# A nanobody against a clostridial RCK domain protein

The target was an RCK N-terminal domain-containing protein from Clostridia, possibly represented here by a single domain.

Target sequence: MKIAVALGGEYADFLIGLLMEKKYKVTVIDPDKAFCEHLCASYNVNAVLGDPCRQFILEEAGIRNYDVILALGREDTDNFEICQMGRKVLGIKRSVCLVHNPRNAALFEELGVDRAVNLPMILAQAILGQKQEEGE

Starting nanobody (VHH): EVQLVESGGGLVQAGGSLRLSCAASGFTVSEYMMGWYRQAPGKQRVVVASILRSGSTAYANSVKGRFTISRDNAKNTVYLQMNSLKPEDTAVYYCARGFATRSDSERSWGQGTQVTVSS

Predicted structure:
């Protein structure tokens, strides 16, 4: 499985560790040089230094026709754009992103994001001891 | 100051066409993802179309093939061409910049433009 991981900082670091244990091929796109160097030192990953919200950066990242693109940024609109460029420009088969405003999750999926992870809902359910059973 | 002014709505018979305009000021439309939303009577506002900074577009399934979002960067304006209109397209239509962040989830919407499709 070939997976592109865009942004995410420490979320991405932890997730990449899990993905590498599964022996997936991982390409990381992040504008933070020190973070990219840290990931290359920690894992056998391909790290591309650049802003994944820019289409040129994603096109040069060598991720065309990958299986999954993960957009883990702090801004919902940025994550949406990364997902859409991955699916519509790069032929990536599945898009998944974080959503920080709960109302955006359904909107993203209506516009073609394959999975919009509703972080505030998941966090609230974990804090309150509730399980996500209603299909958010 | 950021302003978005929707226009071009009206009353049209089913099967007809309308072209909506969204004139923007205070920012450059090509530097942002832009979207069209609609709100039918008694319903929540939902997204119908988006255009990325790159120019790539996406549509809700209910309008795909009938609606086309576009922009004219020289006029700083976003358009929604609506063809093959149906009574269920009746709504107030709004344009917006990006998606609302959690801190401004009650973003300022303009007045919108009414589209009424008669059967």
């Amino acid at each position: 499985m070939k997976i592109a991981v865009a942004l995410g900082g420490e979320y991405a670091d932890f997730l990449i560790g899990l993905l590498m244990e599964k022996k997936y091929k991982v390409t990381v796109i992040d504008p933070d040089k020190a973070f990219c160097e840290h990931l290359c030192a920690s894992y056998n990953v391909n790290a591309v230094l650049g802003d994944p919200c820019r289409q040129f950066i994603l096109e040069e990242a060598g991720i065309r026709n990958y299986d999954v693109i993960l957009a883990l940024g702090r801004e919902d609109t940025d994550n949406f754009e990364i997902c859409q460029m991955g699916r519509k420009v790069l032929g990536i088969k599945r898009s998944v992103c974080l959503v920080h405003n709960p109302r955006n999750a359904a909107l993203f999926e209506e516009l073609g994001v394959d999975r919009a992870v509703n972080l505030p809902m998941i966090l609230a359910q974990a804090i309150l001891g509730q399980k996500q059973e209603e299909g958010e | 100051e950021v302003q978005l002014v929707e226009s071009g709505g009206g009353l049209v018979q089913a099967g007809g066409s309308l072209r909506l305009s969204c004139a923007a000021s205070g920012f450059t439309v090509s530097e942002y993802m832009m979207g069209w939303y609609r709100q039918a009577p008694g319903k929540q506002r939902v997204v119908v179309a988006s255009i990325l900074r790159s120019g790539s577009t996406a549509y809700a399934n209910s309008v795909k093939g009938r609606f086309t979002i576009s922009r004219d960067n020289a006029k700083n304006t976003v358009y929604l061409q609506m063809n093959s209109l149906k009574p269920e397209d009746t709504a107030v239509y709004y344009c917006a910049r990006g998606f609302a962040t959690r801190s401004d989830s009650e973003r300022s919407w303009g007045q919108g433009t009414q589209v009424t499709v008669s059967s």

Numbering ran sequentially along each chain, without an antibody scheme. All structures were modelled, so every effect on binding should be read as a prediction.

The site was mostly helical, with the target's hydrophobic Phe80, Leu107, Phe108 and Leu111 bordered by polar residues including Glu81, Asn101 and Asn104. Of the binder's three recognition loops, CDR1 supplied Met33, CDR2 reached target Gln55, Phe80 and Glu81, and CDR3 made contact through residues 99 to 102. Each step mutated the parent sequence, meaning the best design so far. Mutations always refer to the binder.

## CDR3 and the neighbouring loops

Step 1 combined Met33Leu, Ala100Leu and Thr101Ser, for a predicted loss. Binder Leu33 kept target Phe80 but gave up methionine's contacts with target Thr77 and Glu81. Binder positions 100 and 101 both lost backbone hydrogen bonds to target Asn101. Loosening at either loop could have been responsible.

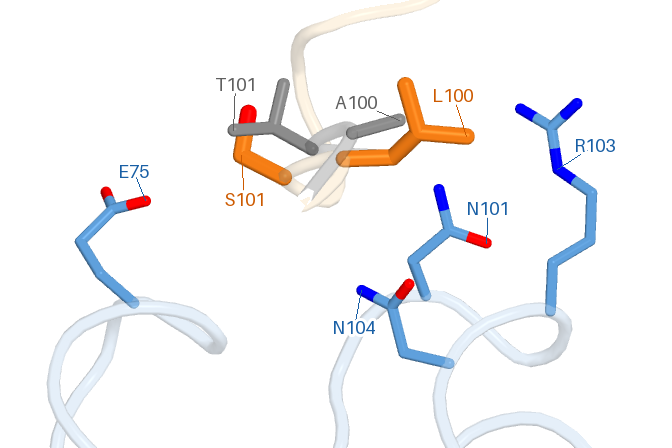
Ala100Leu and Thr101Ser near target Glu75, Asn101, Arg103 and Asn104, with old side chains gray, new ones orange and target residues blue. Dashes in these pictures mark polar contacts in a single prediction; the text goes by what most predictions agree on, which may be fewer bonds.

Step 2, Tyr59Phe with Phe99Met and Arg102Gly, gave a large predicted loss. Binder Phe99 had rested against target Phe80, Asn104, Leu107 and Phe108, whereas methionine only grazed target Thr77 and Asn104. Binder Gly102 traded arginine's packing for a backbone hydrogen bond to target Asn101, and position 59 stayed peripheral. Taking the aromatic ring off the hydrophobic patch was a plausible cause, though not isolated here.

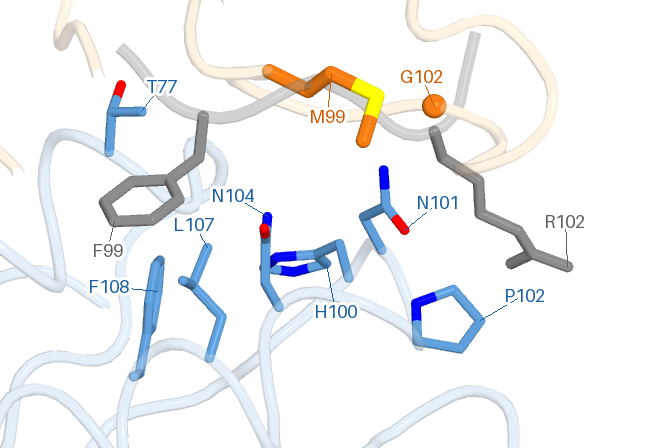
Phe99Met and Arg102Gly beside target Thr77, Asn101, Asn104, Leu107 and Phe108.

In step 3, Arg53Tyr and Thr57Gln produced a large predicted loss. Binder Arg53 had formed a salt bridge with target Glu81, while binder Thr57 had only skimmed target Lys88. The variant could not be placed reliably, so no new contacts were available to explain the result.

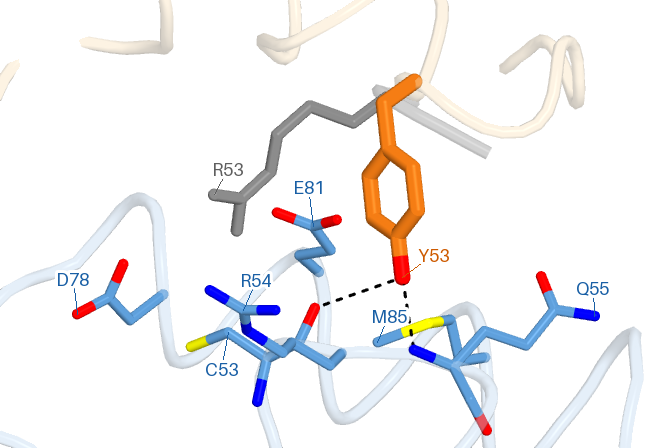
Arg53Tyr with target Arg54, Gln55, Asp78, Glu81 and Met85.

Step 4 made Phe99Asp alone, and the predicted loss was large. No dependable binding pose emerged. Aspartate probably suffered twice: it could not cover target Phe80, Leu107 and Phe108 as the ring had, and burying a charge among such residues is costly.

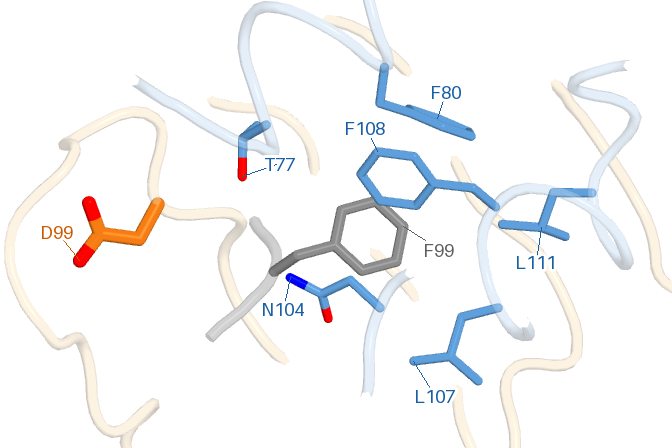
Phe99Asp, superimposed on the parent's pose, among target Phe80, Leu107, Phe108 and Leu111.

Arg53Leu and Arg102Met, in step 5, also brought a large predicted loss. These binder arginines had engaged target Glu81 and the target's His100 to Pro102 stretch, respectively. With both positive charges removed, the binder's placement was uncertain, and neither mutation could be singled out.

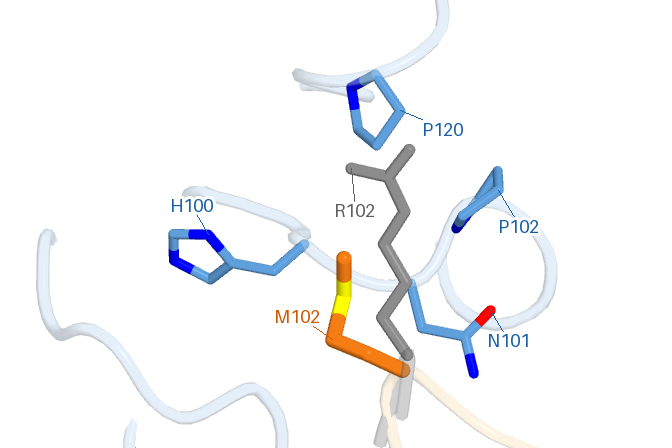
Arg102Met with target His100, Asn101, Pro102 and Pro120.

Step 6 paired Tyr59Asn with Arg102Thr and registered a predicted loss. Binder position 59 remained marginal, but the short Thr102 made no lasting contact where arginine had lain along target His100, Asn101 and Pro102. Backbone hydrogen bonds from binder Phe99 and Ala100 also disappeared, suggesting that the long side chain had helped seat CDR3.

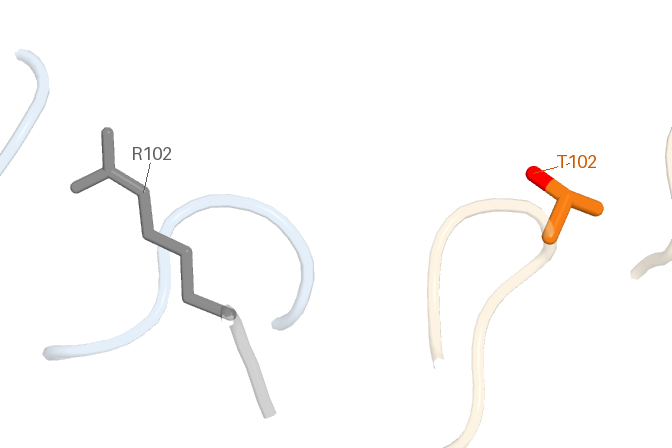
Arg102Thr, with the old binder superimposed on the new pose and no target residue near enough to draw.

## CDR2 along the target's helices

Step 7 introduced Ser56Ile, a predicted gain. Serine had lacked a stable partner, whereas isoleucine reached target Met85, Lys88 and Val89. A branched hydrocarbon likely suited this surface, since even lysine has a nonpolar stem. Binder Phe99 also picked up target Leu111, and the variant became the parent sequence.

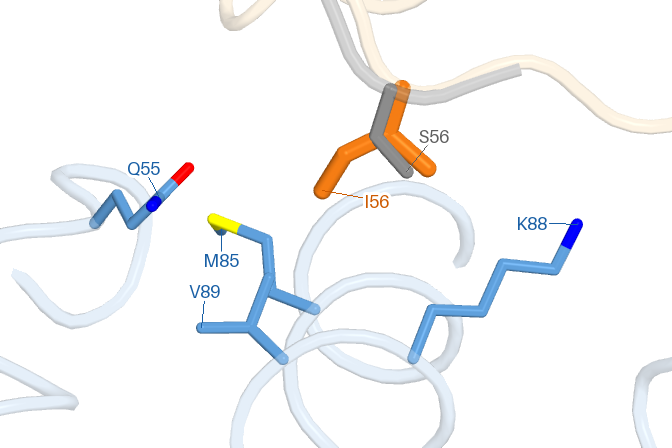
Ser56Ile facing target Gln55, Met85, Lys88 and Val89.

With Arg53His, step 8 left predicted binding essentially unchanged. Histidine only brushed target Cys53 and Glu81, giving up the salt bridge. However, arginine had also sat near the like charge of target Arg54, so lost attraction and relieved repulsion may have cancelled. The parent sequence kept arginine.

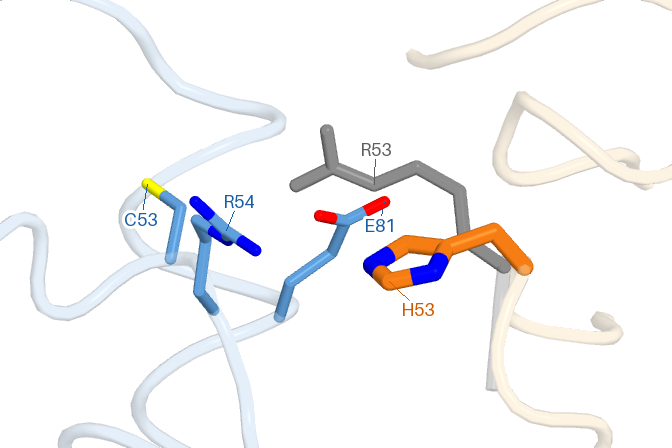
Arg53His near target Cys53, Arg54 and Glu81.

Ser50Phe in step 9 led to a predicted loss. The ring leaned on target Leu111, which serine had scarcely reached, but binder framework residues Val47 and Ala60 parted from target Glu110. Binder Ala100 also lost its backbone bond to target Asn101. The added bulk may have nudged the binder out of register.

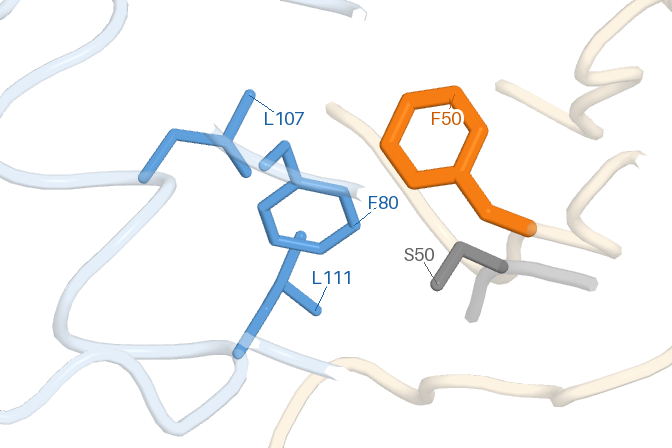
Ser50Phe beside target Phe80, Leu107 and Leu111.

## The CDR2 and CDR3 flanks

Step 10 brought together Ser54Asn, Thr57Ala and Ala100Trp, for a predicted gain. Tryptophan spread over target Asn101, Arg103 and Asn104, retaining the backbone bond to the last. Binder positions 54 and 57 kept their hydrogen bonds to target Gln55 and Lys88, although binder Ile56 slipped off target Met85 and Val89. The broad indole ring offered a plausible but unisolated explanation, and all three mutations entered the parent sequence.

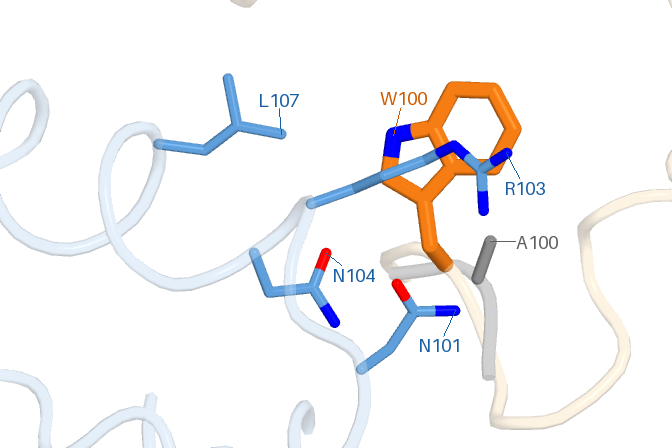
Ala100Trp against target Asn101, Arg103, Asn104 and Leu107.

For step 11, Phe99Tyr, Arg102Thr and Asp104Asn, the outcome was a large predicted loss. Tyrosine stayed on the hydrophobic patch but lost target Asn104 and Leu111. Binder Thr102 no longer reached target His100, and the binder's new Asn104 had no consistent partner. A poorly accommodated tyrosine hydroxyl, the missing arginine, or both may have contributed.

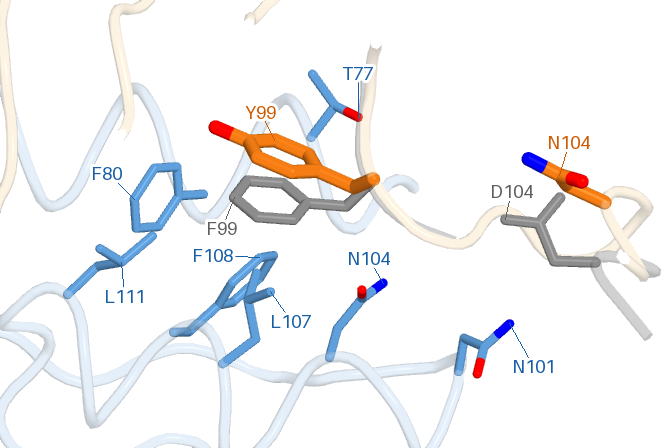
Phe99Tyr and Asp104Asn with target Phe80, Asn101, Asn104, Leu107, Phe108 and Leu111.

Step 12 made Ile56Trp and Ala57Glu, at a large predicted loss. Despite its size, tryptophan contacted only target Lys88, as isoleucine had in this parent. Binder Glu57 lost the backbone hydrogen bond to that lysine and formed no salt bridge in exchange. The larger pair may have displaced this stretch of CDR2.

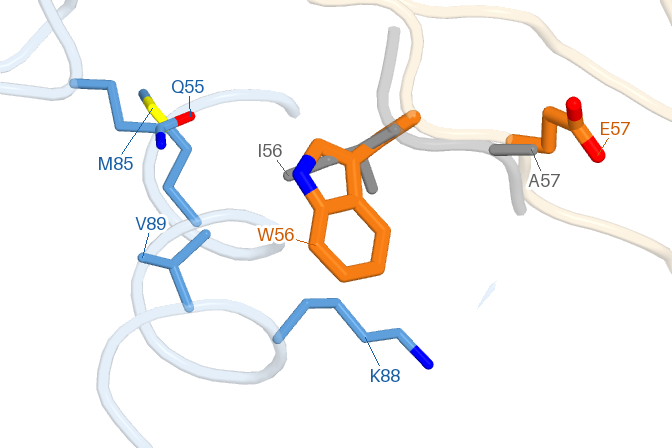
Ile56Trp and Ala57Glu near target Gln55, Met85, Lys88 and Val89.

In step 13, Asn54Ser, Thr101Ser and Ser105Glu made no appreciable predicted difference. Binder position 54 lost its hydrogen bond to target Gln55, perhaps offset by binder Ile56 regaining target Met85 and Val89. Binder Ser101 preserved the backbone bond to target Asn101, and binder Glu105 hardly met target Arg103. None was carried forward.

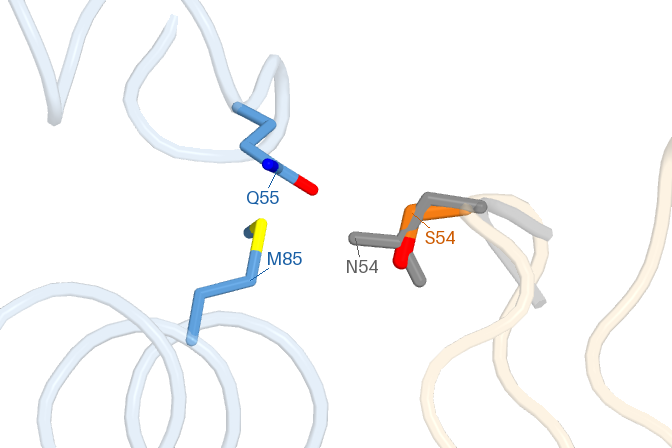
Asn54Ser beside target Gln55 and Met85.

Ala58Glu and Trp100Ser, step 14, resulted in a large predicted loss. Serine made backbone bonds to target Asn101 and Asn104 but supplied none of tryptophan's packing. Binder position 58 left target Leu111 to touch target Phe80 and hydrogen-bond with target Gln84, while nearby framework contacts fell away. The new bonds apparently did not repay the lost packing.

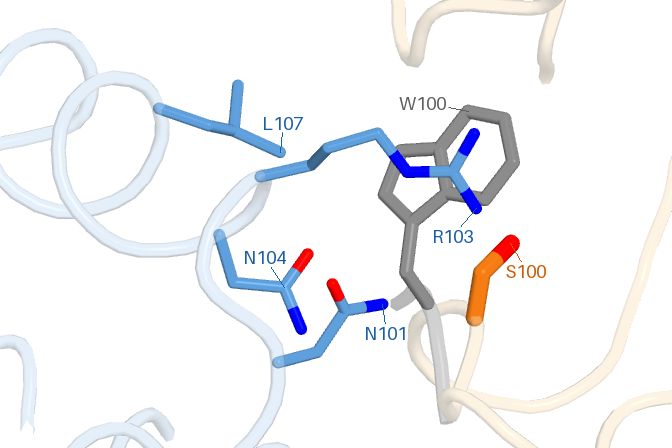
Trp100Ser with target Asn101, Arg103, Asn104 and Leu107.

## Around target Phe80

Step 15 combined Met33Leu with Asp104Gly and yielded a predicted gain. In this parent, methionine had rested only on target Thr77, and leucine added target Phe80 and Glu81. Binder Gly104 gained a backbone hydrogen bond to target Asn101, perhaps through glycine's flexibility. Because Met33Leu had also featured in the loss at step 1, leucine could not be called generally preferable. Both mutations joined the parent sequence.

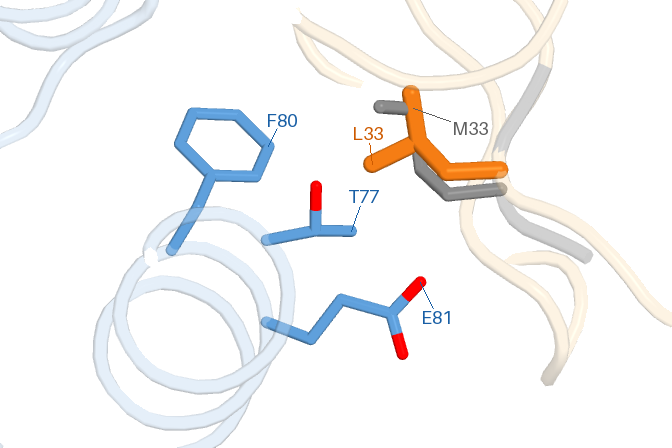
Met33Leu against target Thr77, Phe80 and Glu81.

Leu33Asn, Phe99Val and Trp100Leu followed in step 16, with a large predicted loss. Binder Asn33 exchanged its packing for a hydrogen bond to target Thr77. Valine touched target Asp76 but fell short of target Leu107 and Leu111, and binder Leu100 also missed target Leu107. Smaller aliphatic groups seemed unable to span what the rings had covered, although position 33 may have shared the cost.

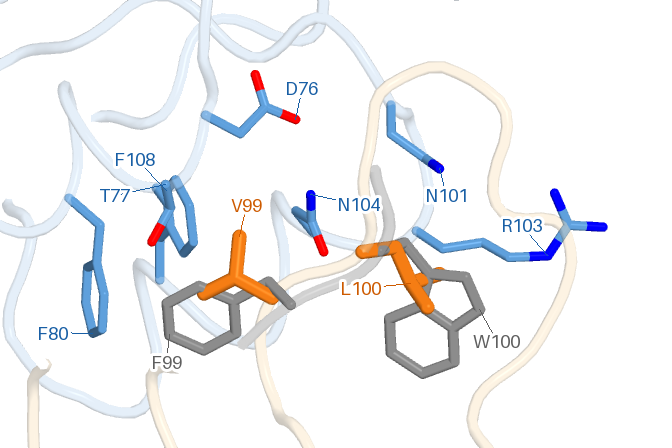
Phe99Val and Trp100Leu among target Asp76, Thr77, Phe80, Asn101, Arg103 and Phe108.

Step 17, Ser50Tyr with Ala58Glu, returned a predicted loss. Tyrosine settled against target Leu111, while glutamate kept alanine's contact there and added a hydrogen bond to target Gln84 and a salt bridge to target Lys88. These contacts did not explain the loss, although it echoed steps 9 and 14.

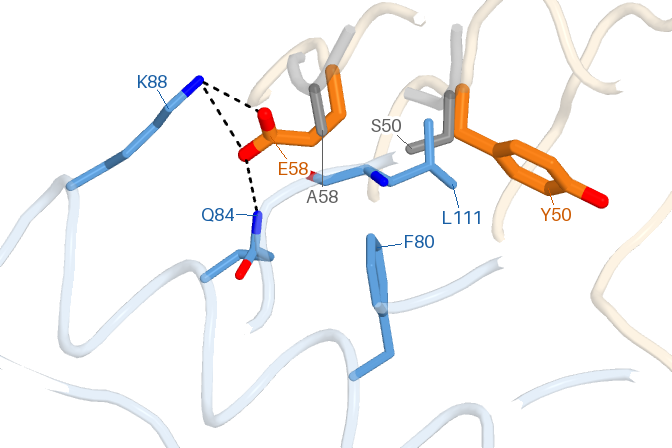
Ala58Glu and Ser50Tyr near target Phe80, Gln84, Lys88 and Leu111.

## The whole interface

The best design came from step 15 and showed a large predicted gain over the start, with a confidently modelled interface. It carried Met33Leu, Ser54Asn, Ser56Ile, Thr57Ala, Ala100Trp and Asp104Gly.

Final nanobody: EVQLVESGGGLVQAGGSLRLSCAASGFTVSEYLMGWYRQAPGKQRVVVASILRNGIAAYANSVKGRFTISRDNAKNTVYLQMNSLKPEDTAVYYCARGFWTRSGSERSWGQGTQVTVSS

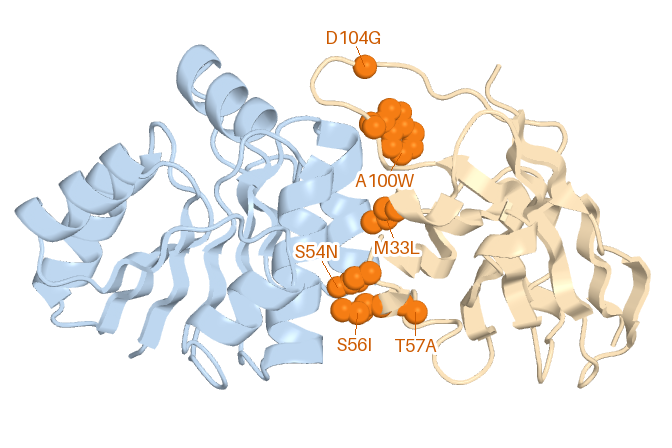
The final complex, with the target pale blue, the binder pale orange and side chains that differ from the start as orange spheres.

The predictions favored phenylalanine at binder position 99, covering target Phe80, Leu107, Phe108 and Leu111. Every replacement accompanied a large loss, though only aspartate was tested alone. Beside it, they favored a broad tryptophan at 100 and a long arginine at 102, both judged from combined mutations, with the backbone of binder residues 101 and 104 bonding to target Asn101.

In CDR2, the clearest preference was a medium-sized hydrophobe, isoleucine, at binder position 56, facing target Met85 and Lys88. Binder Arg53 paired with target Asp78 and Glu81 in the final model, although histidine had been tolerated earlier. In CDR1, a nonpolar side chain at binder position 33 suited the surface around target Phe80.

The predictions also favored keeping binder positions 50, 57 and 58 small. The changes to avoid were charge at 99, aromatic bulk at 50 and, less certainly, glutamate at 57 or 58, even where the new side chain made contacts of its own.